# Fitting a three-helix minibinder to a UPF0310 protein

This site on the bacterial UPF0310 protein HOP07_05750 posed a problem of mixed chemistry. Oily phenylalanine and methionine side chains, mostly on loops, lay among charged groups and backbone atoms that need hydrogen-bond partners. A binder had to cover the first without stranding the second.

Target sequence: MRYWLGVVSKEHVLIGKMEGFAQVCHGKRAPLAQMKKDDWLIYYSPGNKMGKSDLQAFTAIGRVPDDHVFQFKMFENFIPYRRKINYKLAKEVSLLSIKSKLEFTQEKNWGYQLRRGLVELSKEDYKTIANAMEVKLEDE

Starting binder: SRLRRKLIFLFEQQAPDIFDQVDFKNSDITQEEFLEIIMEKFKNVGPPQEALREFARERLSDLFAQ

The predicted pose of the binder on its target:
């Protein structure tokens, strides 16, 4: 079981939650293909919209329910890859409120590493974030 | 609308390299110059060009106002 941190704007998160999918890293397949069934995804949103830095919060959390990576045609020449995500009820949490308890924020150049758009979390960082978000687990 | 949601994803997934490379605080680029860069990047992607221009102009106005 692995844990993932995806980096997208909050408006992107809200659309993905509404429709039950994840689309990351410029719509590429390879990042999504690393995920397995029963992995967890947390979204971090630097801003409310793309290009802004006015939020800096963990904005969603969900479970990867299957191993299926699929394409979705949005425009003639924009056919990004997606995965289904079972999003859980959770609170939005400011990075600053828990930054000192996180391992990955203590690494040199951690902010630059988030520009990759999808990075793996340690189990301890996952627990810290999920507990702060007060994740509500449901039977499936 | 569905078109607006698609444009949000298009920008989120395909424009971040443009926005990451342009330092708004230390750049002489105008909003209109940046708009034309965006229009050129997406000219063959498929959205209606008038809708793309209006969406892009809105987003640039938001960024330059912060």
């Amino acid at each position: 079981m692995r844990y993932w941190l995806g980096v997208v704007s909050k408006e992107h998160v809200l659309i993905g939650k509404m429709e039950g999918f994840a689309q990351v890293c410029h719509g590429k397949r390879a990042p999504l293909a690393q995920m397995k069934k029963d992995d967890w995804l947390i979204y971090y949103s630097p801003g409310n919209k793309m290009g802004k830095s006015d939020l800096q919060a963990f904005t969603a959390i969900g479970r990867v329910p299957d191993d299926h990576v699929f394409q979705f045609k949005m425009f003639e020449n924009f056919i990004p890859y997606r995965r289904k995500i079972n999003y859980k009820l959770a609170k939005e949490v400011s990075l600053l409120s828990i930054k000192s308890k996180l391992e990955f924020t203590q690494e040199k150049n951690w902010g630059y590493q988030l520009r990759r758009g999808l990075v793996e979390l340690s189990k301890e960082d996952y627990k810290t974030i999920a507990n702060a978000m007060e994740v509500k687990l449901e039977d499936e | 609308s569905r078109l607006r949601r698609k444009l949000i994803f298009l920008f989120e997934q395909q424009a971040p390299d443009i926005f990451d490379q342009v330092d708004f605080k230390n750049s002489d680029i105008t909003q209109e110059e940046f708009l034309e860069i965006i229009m050129e990047k997406f000219k063959n992607v498929g959205p209606p060009q008038e809708a793309l221009r209006e969406f892009a102009r809105e987003r640039l106005s938001d960024l330059f106002a912060q």

Binding was never measured; every structure and outcome here came from prediction. Each trial swapped binder residues in the baseline, the best design up to that point.

## Helix 1 and the target's loops

Trial 1 changed Leu3 to Trp, Phe11 to Leu and Pro47 to Tyr. Leu3 and Pro47 had rested on target Phe75, and Phe11 on target Met50. The variant was predicted to bind far less tightly than the baseline. No reliable pose emerged. Two larger rings may have crowded Phe75, but no swap could be singled out.

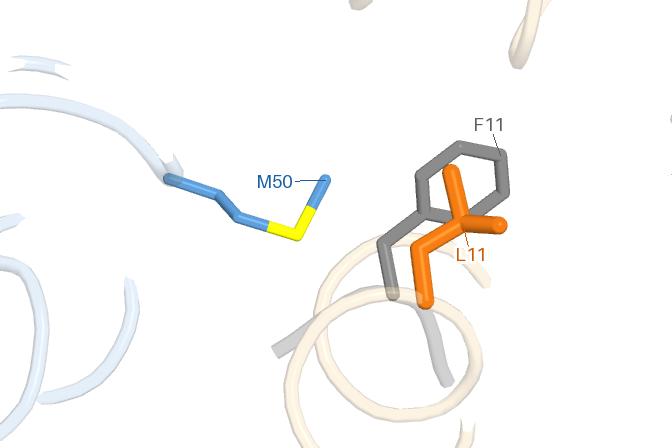
Phe11 to Leu beside target Met50, with the old side chain gray, the new one orange and target residues blue. In every panel, a dashed line is a polar contact in that particular model; a bond that most other predictions lack is treated as absent in the text.

Trial 2 changed Ile8 to Asn and Gln13 to Ser. Ile8 had touched target Glu11 and Ile15; Gln13 had met target Gln23, His26 and Phe78 and hydrogen-bonded to the Gly27 backbone. Given these swaps, the binder was expected to bind far worse. Its placement became uncertain, perhaps because small polar groups covered too little surface.

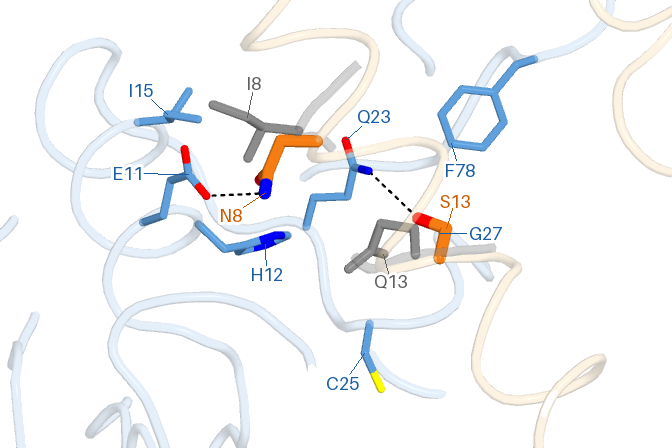
Gln13 to Ser and Ile8 to Asn near target Glu11, Ile15, Gln23 and Phe78.

Trial 3 changed Gln14 to Tyr and Asp62 to Glu. Gln14 had touched target Phe78 and hydrogen-bonded to the His26 backbone, while Asp62, on helix 3, had formed a salt bridge with target Lys49. The prediction was a much poorer binder, with no dependable pose to explain why.

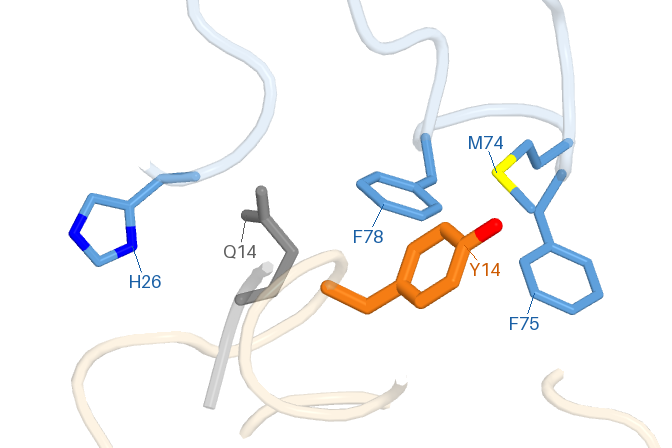
Gln14 to Tyr, overlaid on the baseline pose, near target His26 and Phe78.

Trial 4 changed Gln13 to Phe, at target Gln23, His26, Gly27 and Phe78, and Pro47 to Val, in the loop against target Phe75. Once these swaps were made, the modelled grip tightened, and both were kept. Phe13 additionally reached target His12 and Pro80 and retained its backbone hydrogen bond to His26; Val47 stayed on Phe75. The ring's broader packing plausibly outweighed lost hydrogen bonds, though Val47 may have contributed.

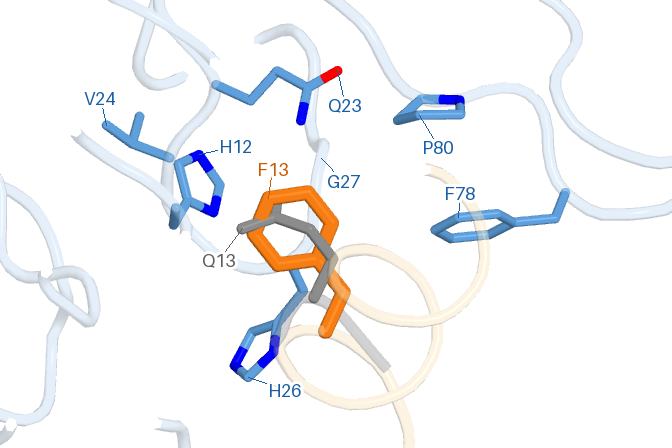
Gln13 to Phe among target His12, Gln23, His26, Phe78 and Pro80.

Trial 5 changed only Phe11 to Trp, against target Met50. This variant was predicted to bind more tightly and became the baseline. Trp11 had the same partner, but its wider ring probably covered the flexible, sulfur-bearing side chain better.

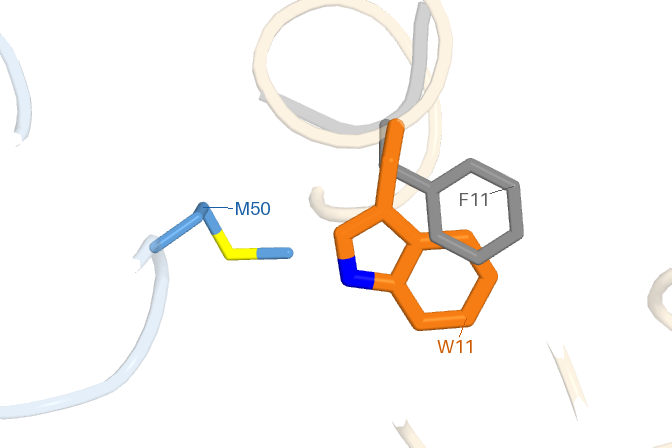
Phe11 to Trp against target Met50.

Trial 6 changed Arg5 to Ser and Asn44 to Lys. Arg5 had touched target Ile15 and Met18 and formed a salt bridge with Glu19; Asn44, on helix 2, had hydrogen-bonded through its backbone to target Asn77. With these swaps, predicted binding was about the same, so the baseline stood. Ser5 retained only Ile15, suggesting that the salt bridge mattered little. Lys44 preserved the backbone bond, which needs no particular side chain.

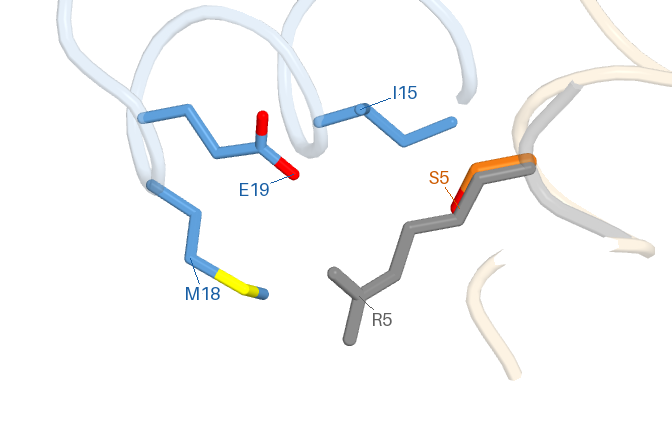
Arg5 to Ser near target Ile15, Met18 and Glu19.

## The middle of helix 1 and its flanks

Trial 7 changed Phe9 to Tyr, Glu12 to Asp and Val45 to Thr. Phe9 had nestled among target His12, Ile15, Phe21, Met74 and Phe78. Glu12 had hydrogen-bonded to target Ser9 and His12, and Val45 had lain against target Phe75. The result was a poorer predicted binder. Tyr9 added hydrogen bonds, but the shorter Asp12 lost its bond to the Ser9 backbone and sat near like-charged target Glu11. Thr45 left Phe75. These costs may have outweighed the gains.

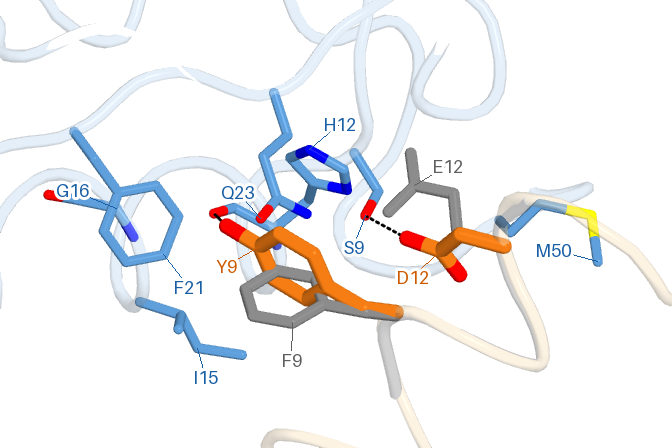
Phe9 to Tyr and Glu12 to Asp near target Ser9, His12, Ile15 and Phe21.

Trial 8 changed Phe9 to Leu in that same cluster, Leu10 to Lys against target Phe75 and Phe78, and Asp62 to Glu opposite target Lys49. The modelled grip became far looser. Glu62 kept the salt bridge, but Leu9 no longer reached Phe78, and binder Val45 lost its backbone bonds to target Glu76 and Asn77. Placing lysine's charge against two nonpolar rings was probably costly.

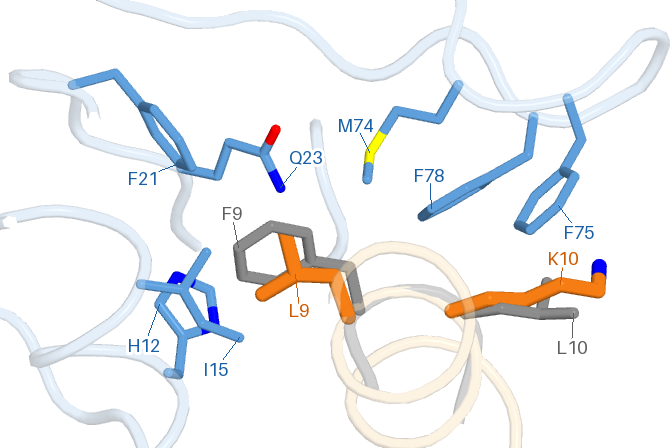
Phe9 to Leu and Leu10 to Lys near target Phe21, Met74, Phe75 and Phe78.

Trial 9 changed Gln14 to Asn, Phe19 to Met and Arg59 to Lys. The old residues had touched target Phe78, Met50 and Lys49, respectively, and Arg59 had formed a salt bridge with target Glu11. The variant was predicted to bind less tightly. Asn14 only grazed Phe78, Met19 made no lasting contact, and Lys59 lost the bridge while staying near positive Lys49. Any of these could have contributed.

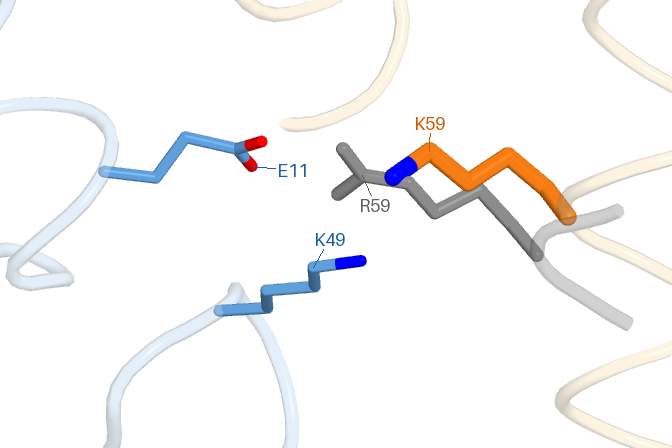
Arg59 to Lys near target Glu11 and Lys49.

Trial 10 changed only Leu10 to Ala, against target Phe75 and Phe78. Given this swap, the binder was expected to bind far worse. Ala10 still touched both rings, but a methyl group presumably left empty much of the space leucine had filled.

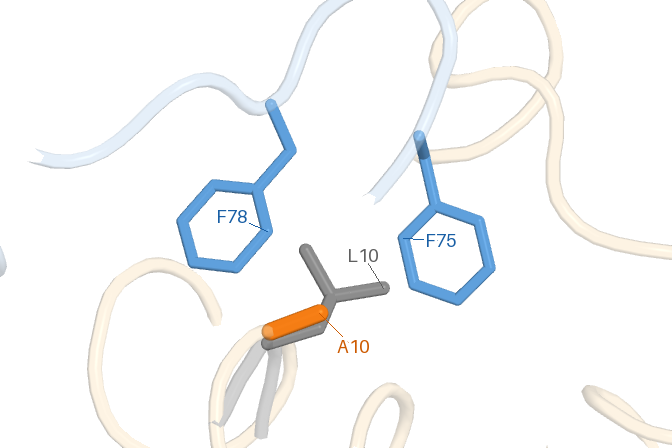
Leu10 to Ala beside target Phe75 and Phe78.

Trial 11 changed Arg5 to Ser, Gln14 to Arg and Asp62 to Phe. Arg5 had paired with target Glu19 and Gln14 had touched target Phe78; Asp62 had paired with target Lys49 and made a backbone bond to Lys52. The prediction was a better binder, and all three swaps were adopted. Both salt bridges disappeared, while Ser5 stayed on target Ile15, Arg14 lay against Phe78 and Phe62 against Lys52. Aromatic rings often pair well with arginine and lysine, which may explain this shared gain.

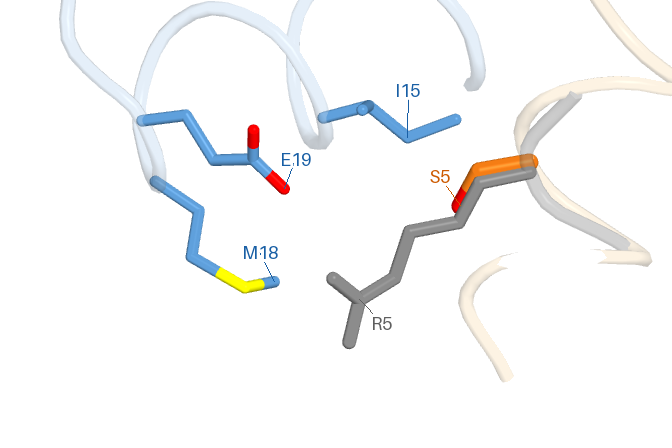
Arg5 to Ser near target Ile15, Met18 and Glu19.

Trial 12 changed Ile8 to Asn alone, where isoleucine had met target Glu11 and Ile15. The modelled grip loosened greatly, and no trustworthy pose remained. This swap could therefore have accounted for trial 2, probably because a polar amide could not replace hydrophobic packing against Ile15.

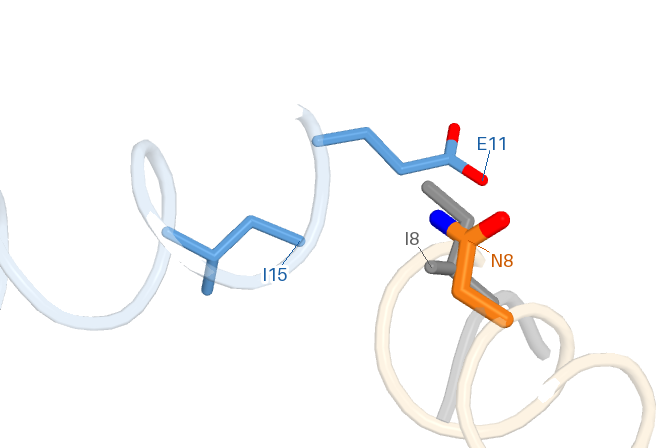
Ile8 to Asn, overlaid on the baseline pose, near target Glu11 and Ile15.

## Around the target's phenylalanines

Trial 13 changed Leu10 to Tyr, Phe13 to Ser and Arg59 to Tyr. Leu10 had touched target Phe75 and Phe78, Phe13 the patch around target His26 and Phe78, and Arg59 target Glu11 and Lys49. The variant was predicted to bind far less tightly and had no settled pose. Crowding at position 10, a missing ring at 13 and removal of the charge at 59 were all possible causes.

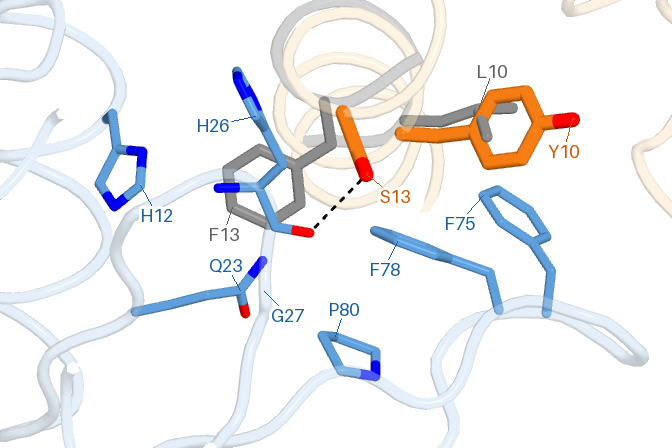
Phe13 to Ser and Leu10 to Tyr near target His26, Phe75 and Phe78.

Trial 14 changed Arg14 to Gln, Ala15 to Tyr and Asn44 to Ile. Arg14 had rested on target Phe78, Ala15 had just brushed target Met50, and Asn44's backbone had bonded to target Asn77. With these swaps, expected binding was far worse. Ile44 kept that bond, and Tyr15 reached target Met50 and Gly51, but Gln14 lost Phe78 and binder Pro16 moved from Met50 to target His26. The added bulk may have shifted the helix.

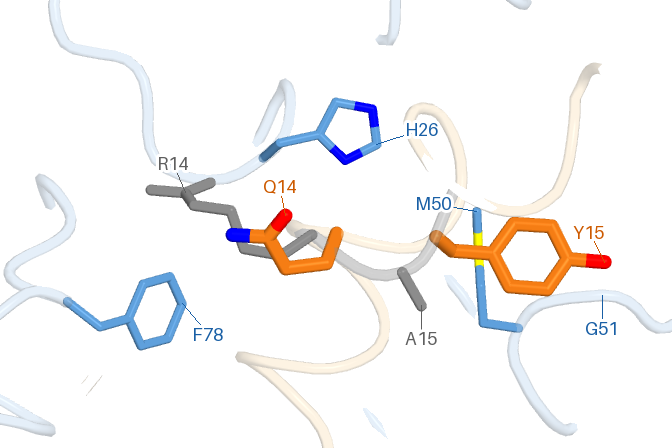
Ala15 to Tyr and Arg14 to Gln near target His26, Met50, Gly51 and Phe78.

Trial 15 changed Asn44 to Leu, Val47 to Pro and Arg59 to Tyr, at contacts with target Asn77, Phe75 and the Glu11–Lys49 pair, respectively. The prediction was a much poorer binder without a credible pose. As in trial 13, arginine's negative partner would have lost its salt bridge, but this effect was not isolated.

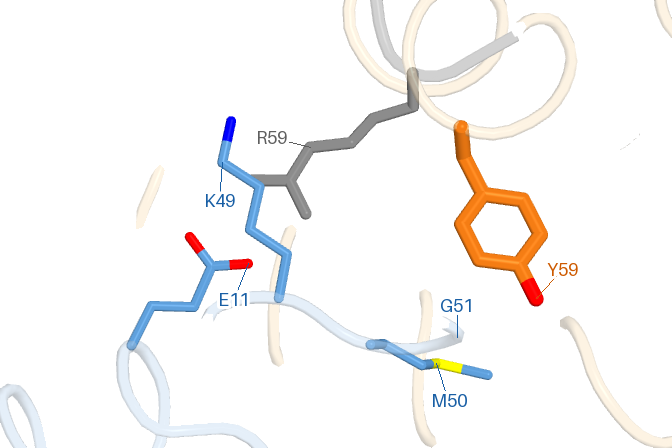
Arg59 to Tyr near target Glu11 and Lys49.

Trial 16 changed Lys6 to Ala, against target Met74 and Phe75. The modelled grip was about as tight as before, and the baseline stayed. Ala6 touched both residues, suggesting that lysine's length and charge added little.

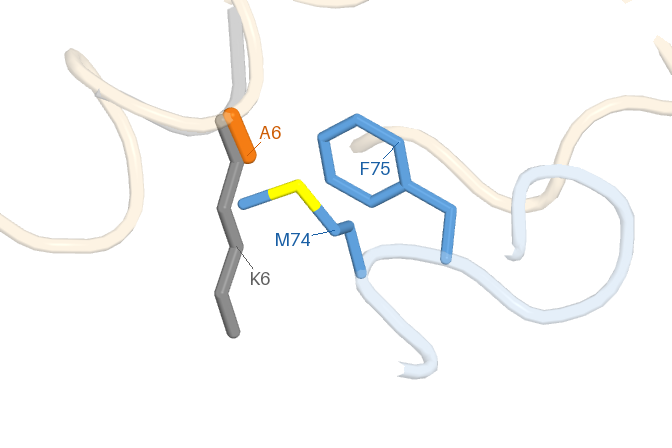
Lys6 to Ala beside target Met74 and Phe75.

Trial 17 changed Phe9 to Ile in the cluster around target Phe21, Glu12 to Arg at the hydrogen bonds to target Ser9 and His12, and Val47 to Ile against target Phe75. The variant was predicted to bind far less tightly and could not be placed reliably. Arginine's side chain cannot accept hydrogen bonds as glutamate's does, though either isoleucine might also have fitted poorly.

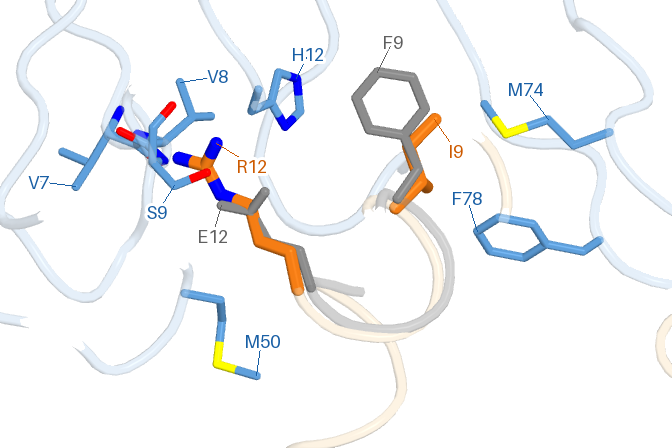
Phe9 to Ile and Glu12 to Arg, overlaid on the baseline pose, near target Ser9, His12 and Met74.

Trial 18 changed Lys6 to Ala, Phe34 to Met and Asn44 to Lys. Lys6 had touched target Met74 and Phe75, Phe34 on helix 2 had no consistent target contact, and Asn44's backbone had bonded to target Asn77. Given these swaps, the binder was expected to bind better, and all three were kept. Their own contacts were unchanged, although binder Glu12 now packed against target Val8 and Ser9. Ala6 and Lys44 had appeared in neutral trials, so Met34 might have acted indirectly, but the contacts did not settle this.

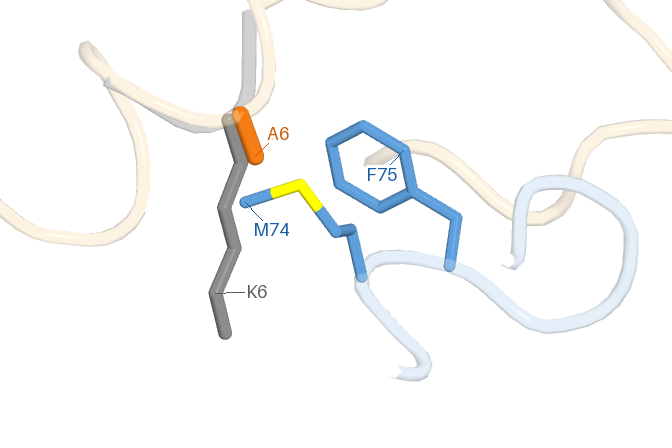
Lys6 to Ala beside target Met74 and Phe75.

Trial 19 changed Phe13 to Glu, where the ring had touched target His12, Gln23, His26, Gly27 and Phe78. The result was a poorer predicted binder. Glu13 gained a hydrogen bond to Gln23 but lost His12 and Gly27, and binder Glu12 lost its bond to His12. Broad packing apparently suited this patch better than a charged hydrogen-bonding group.

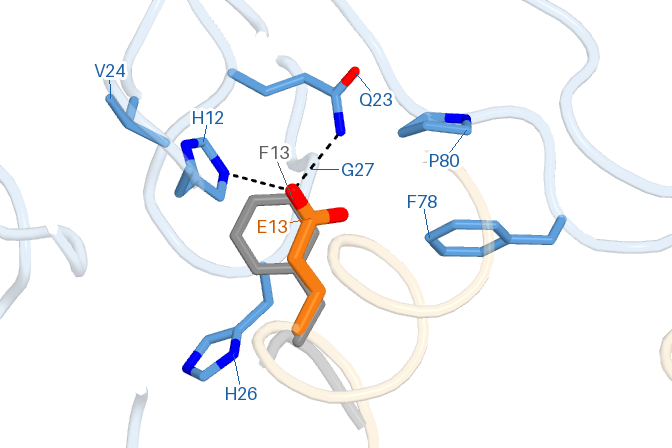
Phe13 to Glu among target His12, Gln23, His26 and Phe78.

## The whole interface

The best design came from trial 18 and carried Ser5, Ala6, Trp11, Phe13, Arg14, Met34, Lys44, Val47 and Phe62. It was predicted to bind far better than the start, with a confidently modelled interface.

Best binder: SRLRSALIFLWEFRAPDIFDQVDFKNSDITQEEMLEIIMEKFKKVGVPQEALREFARERLSFLFAQ

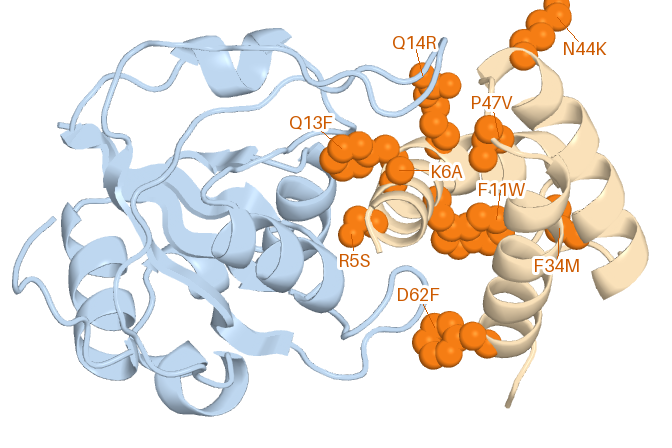
The final complex, with the target pale blue, the binder pale orange and side chains differing from the start as orange spheres.

The predictions favored a binder anchored by nonpolar side chains on helix 1. Single swaps supported Ile8 against target Ile15, Leu10 against target Phe75 and Phe78, Trp11 on target Met50, and Phe13 beside target His26. Combined swaps gave weaker support to Phe9 in the aromatic cluster, Glu12 bonding to target Ser9 and His12, Arg14 on target Phe78, Val45 and Val47 on target Phe75, Arg59 pairing with target Glu11, and Phe62 against target Lys49 and Lys52. Small side chains sufficed at binder positions 5 and 6.

The changes to avoid, by these predictions, were making binder position 8 polar, shrinking position 10, putting a negative charge at 13 and, less certainly, shortening or reversing the acid at 12.